# Reading side-chain changes in a nanobody against YajD

The target was the putative HNH nuclease YajD from Bacillota.

Target sequence: MAIKKQCSKIGCKNLIPRNQKPPYCKEHINEFKQLTSRNRQIQKDEYDEFYSSTPWKKMRAYILSKHNYMCAECKERGELQFADTVHHKQPIREPEGWELRLVESNLVPLCRSCHNKAHREKGGNYNG

Starting nanobody, numbered sequentially along the chain: QVQLVESGGGSVQPGGSLRLSCVVSGYTSGIAAMGWFRQVPGKGLEWVSGIVINTGNTYYADSVKGRFTISQDNAKNTVYLQMNSLKPEDTAMYYCAALYVDIDDGRSYLYWGKGTQVTVSS

Co-folded model of the target and the binder:
Amino acid sequence: MAIKKQCSKIGCKNLIPRNQKPPYCKEHINEFKQLTSRNRQIQKDEYDEFYSSTPWKKMRAYILSKHNYMCAECKERGELQFADTVHHKQPIREPEGWELRLVESNLVPLCRSCHNKAHREKGGNYNG
Amino acid sequence: QVQLVESGGGSVQPGGSLRLSCVVSGYTSGIAAMGWFRQVPGKGLEWVSGIVINTGNTYYADSVKGRFTISQDNAKNTVYLQMNSLKPEDTAMYYCAALYVDIDDGRSYLYWGKGTQVTVSS
């Protein structure tokens, strides 16, 4: 593409390719990257706050007690194992899962092994 | 913290009976469930039986159902495993385990005893 445009920083006269994303020259691209990194950190802090929250701790204890502290996936296979975690079926890092973060139908008690298996399968598909 | 001490293991002939005990000490108020596991050398742990402390609900592996009975004495902080009609395949090291659920930190902890040997042979 021979067509160029001005950098989107106010007052900057540097030219960049018309279709460049993000639309900032080399002098101003780092400012954009810093803002993007800060926004990801804010989301991570909100996520960590949820798992330390009183509503989550009470819901976790309720789910464990309701299922007699047994791993649901082991029980489905006819096996018996203690559940030591409560897993979100829809991950709360995704918008749909965030809305379901305290909804009982989105929560399943798992043992360590079944919980690690669920994370390996999800982690293998996540290449953002 | 939480400590578990098993006792009552030993040697018996097939068809015999043993009663295992697990005495719990330390910070016991967060213990939600307890269970018995067993291990034959060279094999993994097998879940044998469990009990939910506040409801008394009990669970058994199919291999011991009808022969083993788990029970609790909350006044003594003790869980028992009554083992009847013992078979050679019941020979194993038996471990008591306690599931501690800590509402304040939002975590669960699994505590283990050191084990007691059960040997069933003629």

All structures and outcomes here were computed, and none was measured in an experiment.

## 1. G106N

Once G106N was introduced, the nanobody was predicted to become a far weaker binder than the starting design, which served as the first reference. In the binder's CDR3 loop, G106 had made a backbone hydrogen bond to target R60. The asparagine bonded instead to the backbone of target Y51, and binder V101 lost its packing against target L64.

Glycine takes little room and allows backbone angles that other residues find costly. Adding a side chain probably reshaped the loop, which would explain a loss several residues away. The change was dropped.

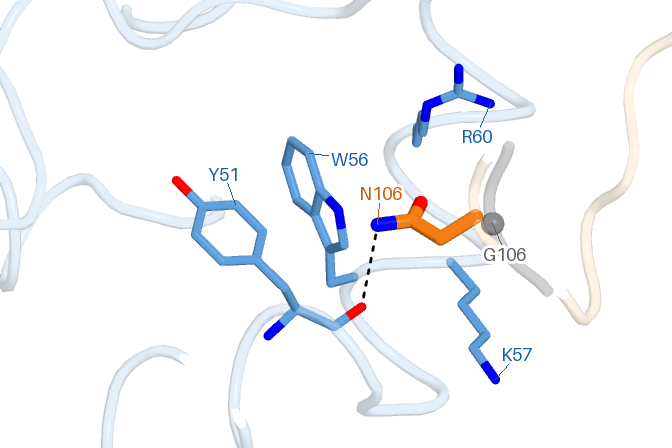
G106N with target Y51, W56, K57 and R60, showing the old residue in gray, the new one in orange and the target in blue. Each close-up shows one of several predicted models, with close polar atoms joined by dashes; the text follows the consensus of the predictions, so the two can differ.

## 2. L99A

Mutant L99A was predicted to be strongly affinity-lowering. L99, in CDR3, had rested against two aromatic residues of the target, Y69 and F82. With alanine there, the binder could not be placed reliably, so no new contacts could be read.

Leucine offers aromatic rings a broad nonpolar surface. A lone methyl group was probably too short to reach them, leaving a gap in the interface. The reference kept L99.

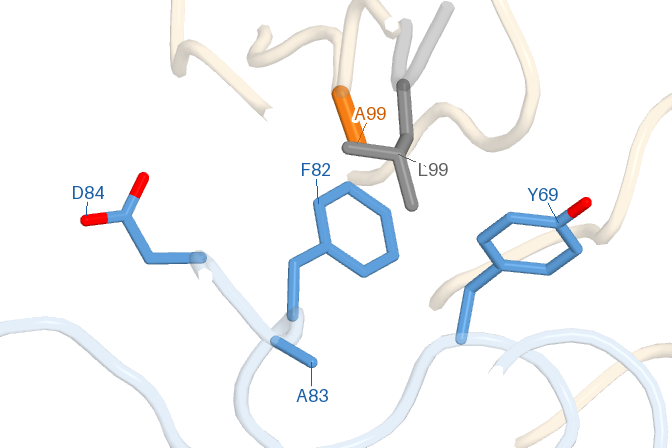
L99A with target Y69, F82, A83 and D84.

## 3. D105R

When D105R was set against the reference, the advantage in predicted binding went to the mutant. This CDR3 position only grazed target K57, whether it held aspartate or arginine. Elsewhere, binder framework residue W47 added packing against target Q81 and F82, while binder N57 lost its hydrogen bond to target N68.

The local contacts did not explain the gain, and simple charge pairing would have favored aspartate near a lysine. The binder may have settled a little differently, allowing its tryptophan to cover more of the target. D105R became the reference.

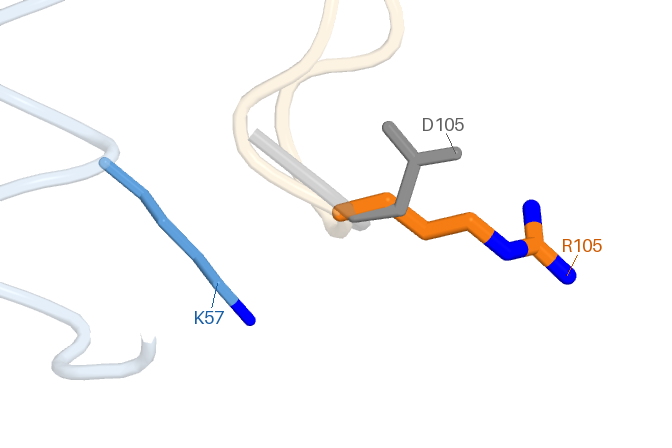
D105R with target K57.

## 4. L110M

With L110M, the binder was expected to bind about as tightly as the reference. Leucine at this CDR3 position had packed against target F82, and methionine did the same. Both are nonpolar and similar in volume, so the flexible methionine could plausibly cover the ring as well as the branched leucine. The change was not kept.

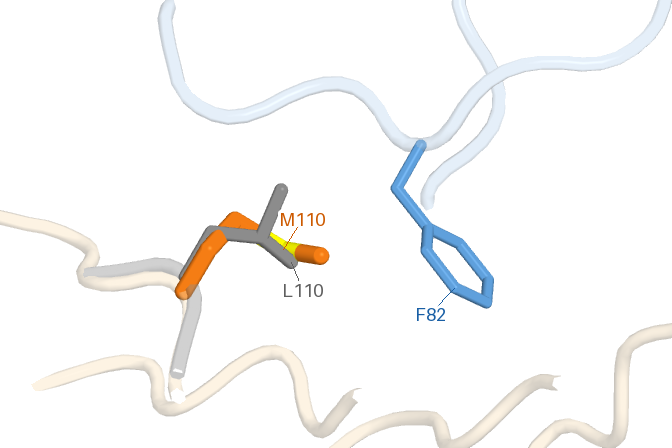
L110M with target F82.

## 5. I103V

When I103V was made, predicted binding stayed roughly where it was. Both isoleucine and valine at this CDR3 position lay against A61, in a target helix. Valine is one carbon smaller but keeps the branch next to the backbone, and that was apparently enough to meet the small alanine side chain. The reference retained I103.

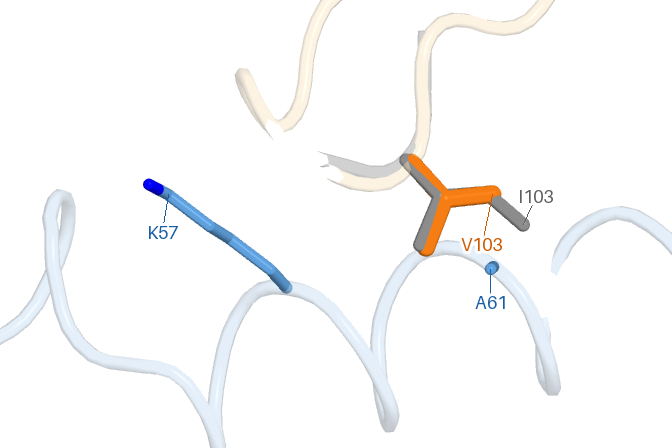
I103V with target K57 and A61.

## 6. S108Y

For the S108Y mutant, predicted affinity declined sharply. S108, in CDR3, had hydrogen-bonded to target R60 and packed against target D84. Tyrosine lay against target R60, L64 and D84 but did not keep the hydrogen bond. Binder V101 also lost its contact with target Y69, although binder N57 regained its bond to target N68.

Tyrosine carries its hydroxyl much farther from the backbone than serine does. The ring probably put that group out of position for the arginine and crowded the neighboring packing, costs that its own contacts did not repay. The change was discarded.

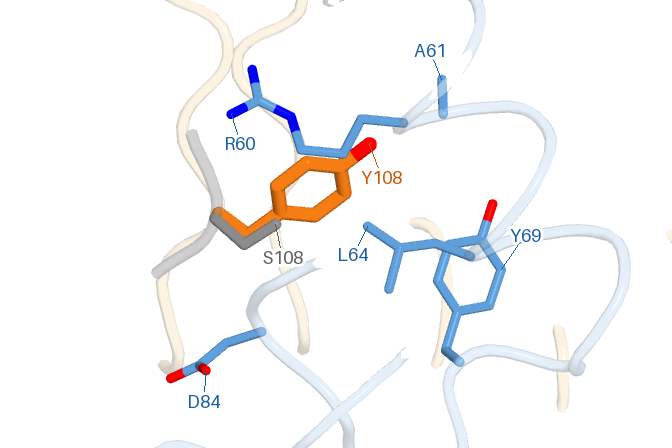
S108Y with target R60, A61, L64, Y69 and D84.

## 7. L99F

Once L99F was introduced, the nanobody was modelled as neither a clearly tighter nor a clearly weaker binder. In the reference, L99 touched target Y69, F82 and D84. Phenylalanine kept both aromatic partners and met target A83 in place of D84, while binder S108 also stopped packing against D84.

Taken with L99A, this suggested that position 99 needed nonpolar bulk, with no clear extra reward for an aromatic ring. Leucine stayed in the reference.

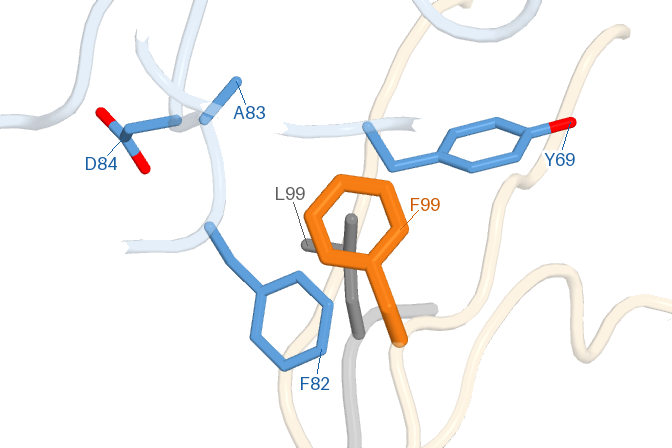
L99F with target Y69, F82, A83 and D84.

## 8. S108G

Mutant S108G was computed to lower affinity by a wide margin. Glycine removed the side chain of a residue that had bonded to target R60 and rested against target D84, and no dependable bound arrangement emerged.

Both a larger and a smaller residue had now fared badly here. A reasonable inference was that the site favored a short side chain able to hydrogen-bond to the arginine, though glycine may also have loosened the loop. S108 was retained.

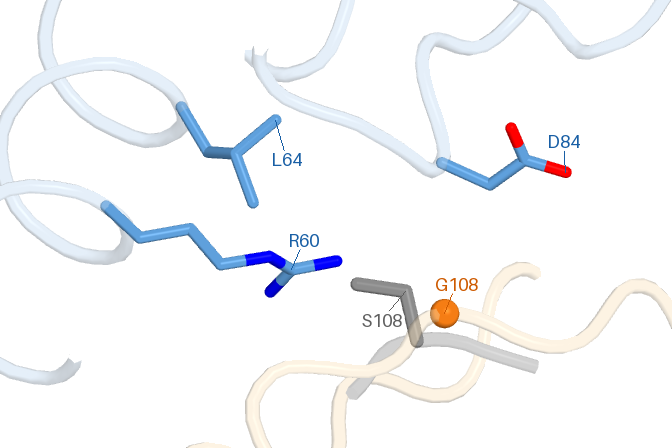
S108G with target R60, L64 and D84.

## 9. V101D/I103W/R107L/L110V

Between V101D/I103W/R107L/L110V and the reference, predicted binding heavily favored the reference. All four changes lay in CDR3. Beforehand, V101 had packed against target L64 and Y69, I103 against target A61, and L110 against target F82, while R107 had only brushed target R60. The mutant's placement was too uncertain to assign contacts.

Aspartate may have put a charge on a nonpolar patch, tryptophan may have crowded the helix, and valine may have fallen short of the phenylalanine. R107L also removed a positive charge. Because the changes came together, none could be singled out, and none was carried forward.

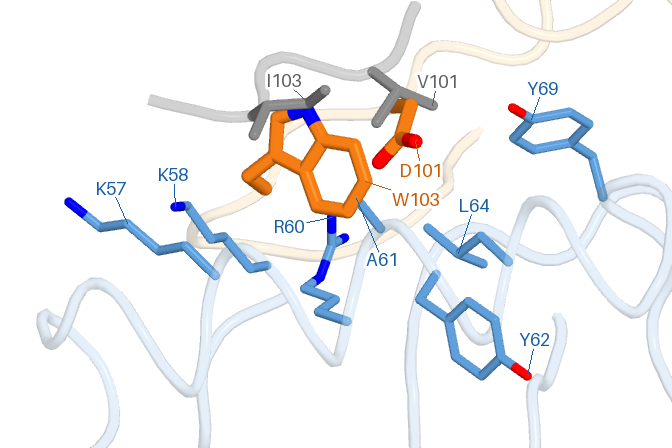
V101D and I103W, with the mutant laid onto the earlier design's pose, beside target K57, R60, A61, L64 and Y69.

## 10. A32G

With A32G, the binder was expected to hold the target about as tightly as before. A32, in CDR1, had packed against target Y69, whereas glycine made only glancing contact. The methyl group seemed to contribute little, perhaps because binder V52, L99 and V101 also covered that tyrosine. The reference kept its alanine.

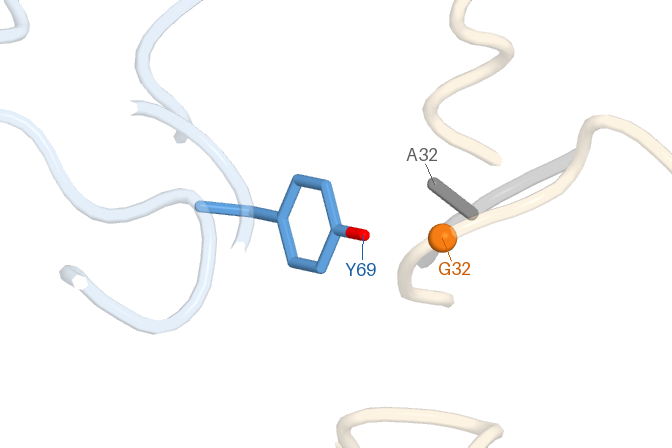
A32G with target Y69.

## 11. G35K

When G35K was made, predicted binding went down steeply. G35, at the end of CDR1, had been just within reach of target F82, and the lysine mutant gave no trustworthy model of the complex.

Binder A33, F37, W47 and L110 all gathered around that phenylalanine in the reference. A long, charged side chain probably could not fit into such close, nonpolar surroundings. A residue with little contact can still matter by leaving space free. G35 was retained.

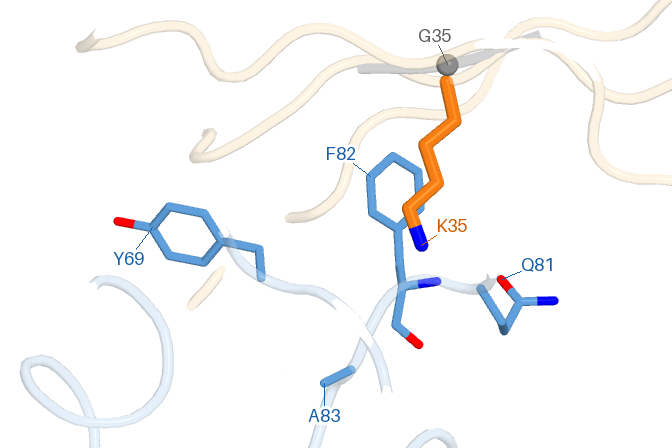
G35K, with the mutant laid onto the earlier design's pose, beside target Y69, Q81, F82 and A83.

## 12. M34V/N57I/I103V/L110M

For the M34V/N57I/I103V/L110M mutant, predicted affinity improved. Each changed position kept its earlier role. Residue 34 in CDR1 still skimmed target F82, and residue 57 in CDR2 still skimmed target N68. In CDR3, V103 packed against target A61 and M110 against target F82. The new contacts came from unchanged binder Y59, in CDR2, which now packed against target M70 and L80.

That added nonpolar contact may have supplied the gain. I103V and L110M had each made little difference alone, which pointed toward M34V, N57I or a combined effect without deciding among them. All four joined D105R in the new reference.

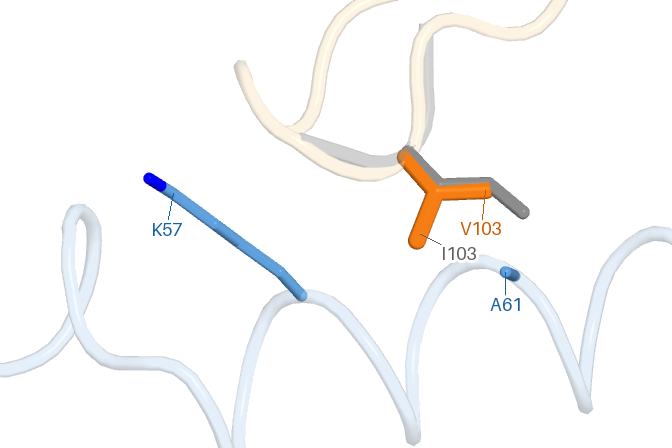
I103V, one change in this mutant, with target K57 and A61.

## 13. Y109R

Once Y109R was introduced, the nanobody was predicted to become a tighter binder. Neither tyrosine nor arginine at this CDR3 position made a consistent contact with the target, so the contacts did not explain the result. An indirect effect on the loop was possible, since its neighbors S108 and M110 both lay in the interface. Y109R was carried into the reference.

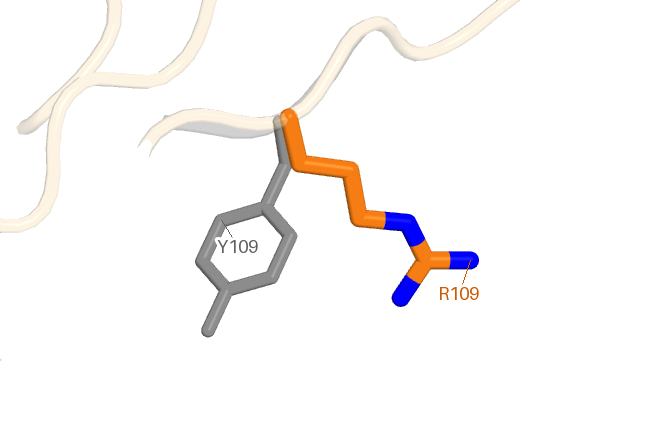
Y109R, with no target residue close enough to be drawn.

## 14. V34M

Mutant V34M was predicted to be essentially affinity-preserving. It restored the starting methionine in CDR1, which, like valine, made only marginal contact with target F82. Valine therefore seemed unnecessary for keeping the gain of mutant 12, at least with Y109R present. The reference remained unchanged, with V34.

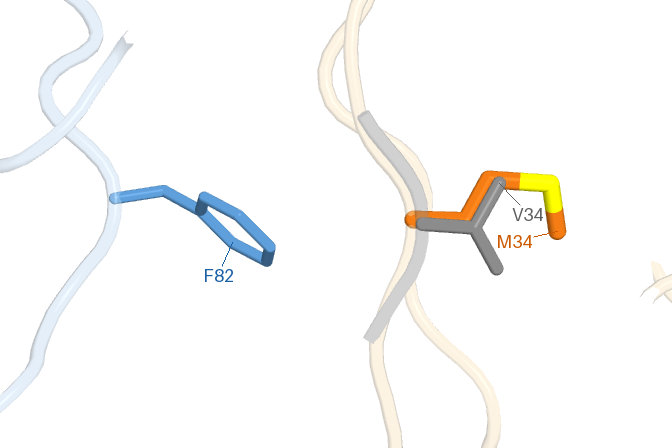
V34M with target F82.

## 15. V34D

Comparing V34D with the reference gave a near tie in predicted binding. Aspartate, too, scarcely reached target F82. The tolerance of methionine, valine and aspartate suggested that this side chain pointed away from the interface. In nanobodies it usually faces the domain's core, where a charge could harm folding in ways that a binding comparison might miss. The change was not adopted.

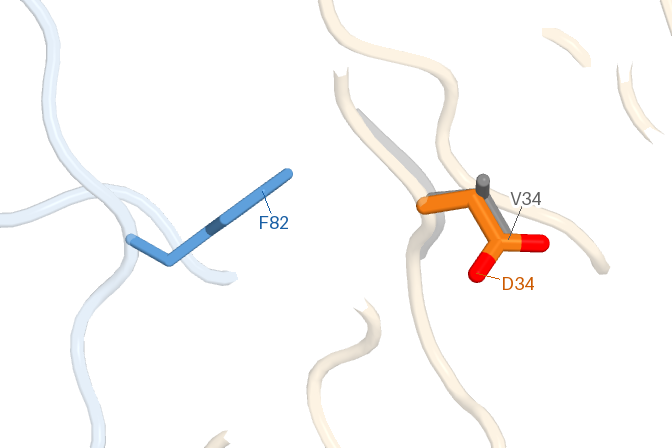
V34D with target F82.

## The best design and what the target favored

The best design was mutant 13, which carried M34V/N57I/I103V/D105R/Y109R/L110M. It was predicted to bind far better than the starting nanobody, and its interface was modelled with confidence.

Final sequence: QVQLVESGGGSVQPGGSLRLSCVVSGYTSGIAAVGWFRQVPGKGLEWVSGIVINTGITYYADSVKGRFTISQDNAKNTVYLQMNSLKPEDTAMYYCAALYVDVDRGRSRMYWGKGTQVTVSS

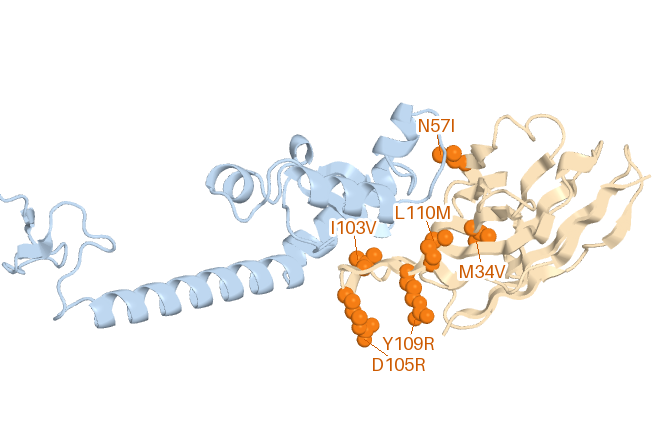
The whole final complex, with the target in pale blue, the binder in pale orange and the side chains that differ from the start as orange spheres.

The predictions favored a nonpolar surface around target Y69 and F82. In the best design, binder A32, V52, L99 and V101 met the tyrosine, while A33, F37, W47 and M110 met the phenylalanine. Binder position 99 needed bulk, with leucine or phenylalanine serving about equally. Position 110 accepted leucine or methionine, and position 103 accepted isoleucine or valine against target A61. The binder's aromatic W47 and Y59 extended the packing over target M70 and L80, with Y59 also hydrogen-bonding to target N68.

Along the target helix, the predictions favored small binder residues that preserved the hydrogen bonds to target R60: glycine at 106 and serine at 108. Nearby, binder D104 made a backbone hydrogen bond to target K57. Arginine was favored at binder positions 105 and 109, although direct contacts explained neither gain.

The binder changes to avoid, according to these predictions, were shrinking L99 to alanine, replacing G35 with lysine or G106 with asparagine, and exchanging S108 for a bulky ring or for glycine. V101D/I103W/R107L/L110V was also disfavored as a set. Overall, the models preferred nonpolar cover for the target's aromatic rings and small residues where space or loop shape appeared to be limiting.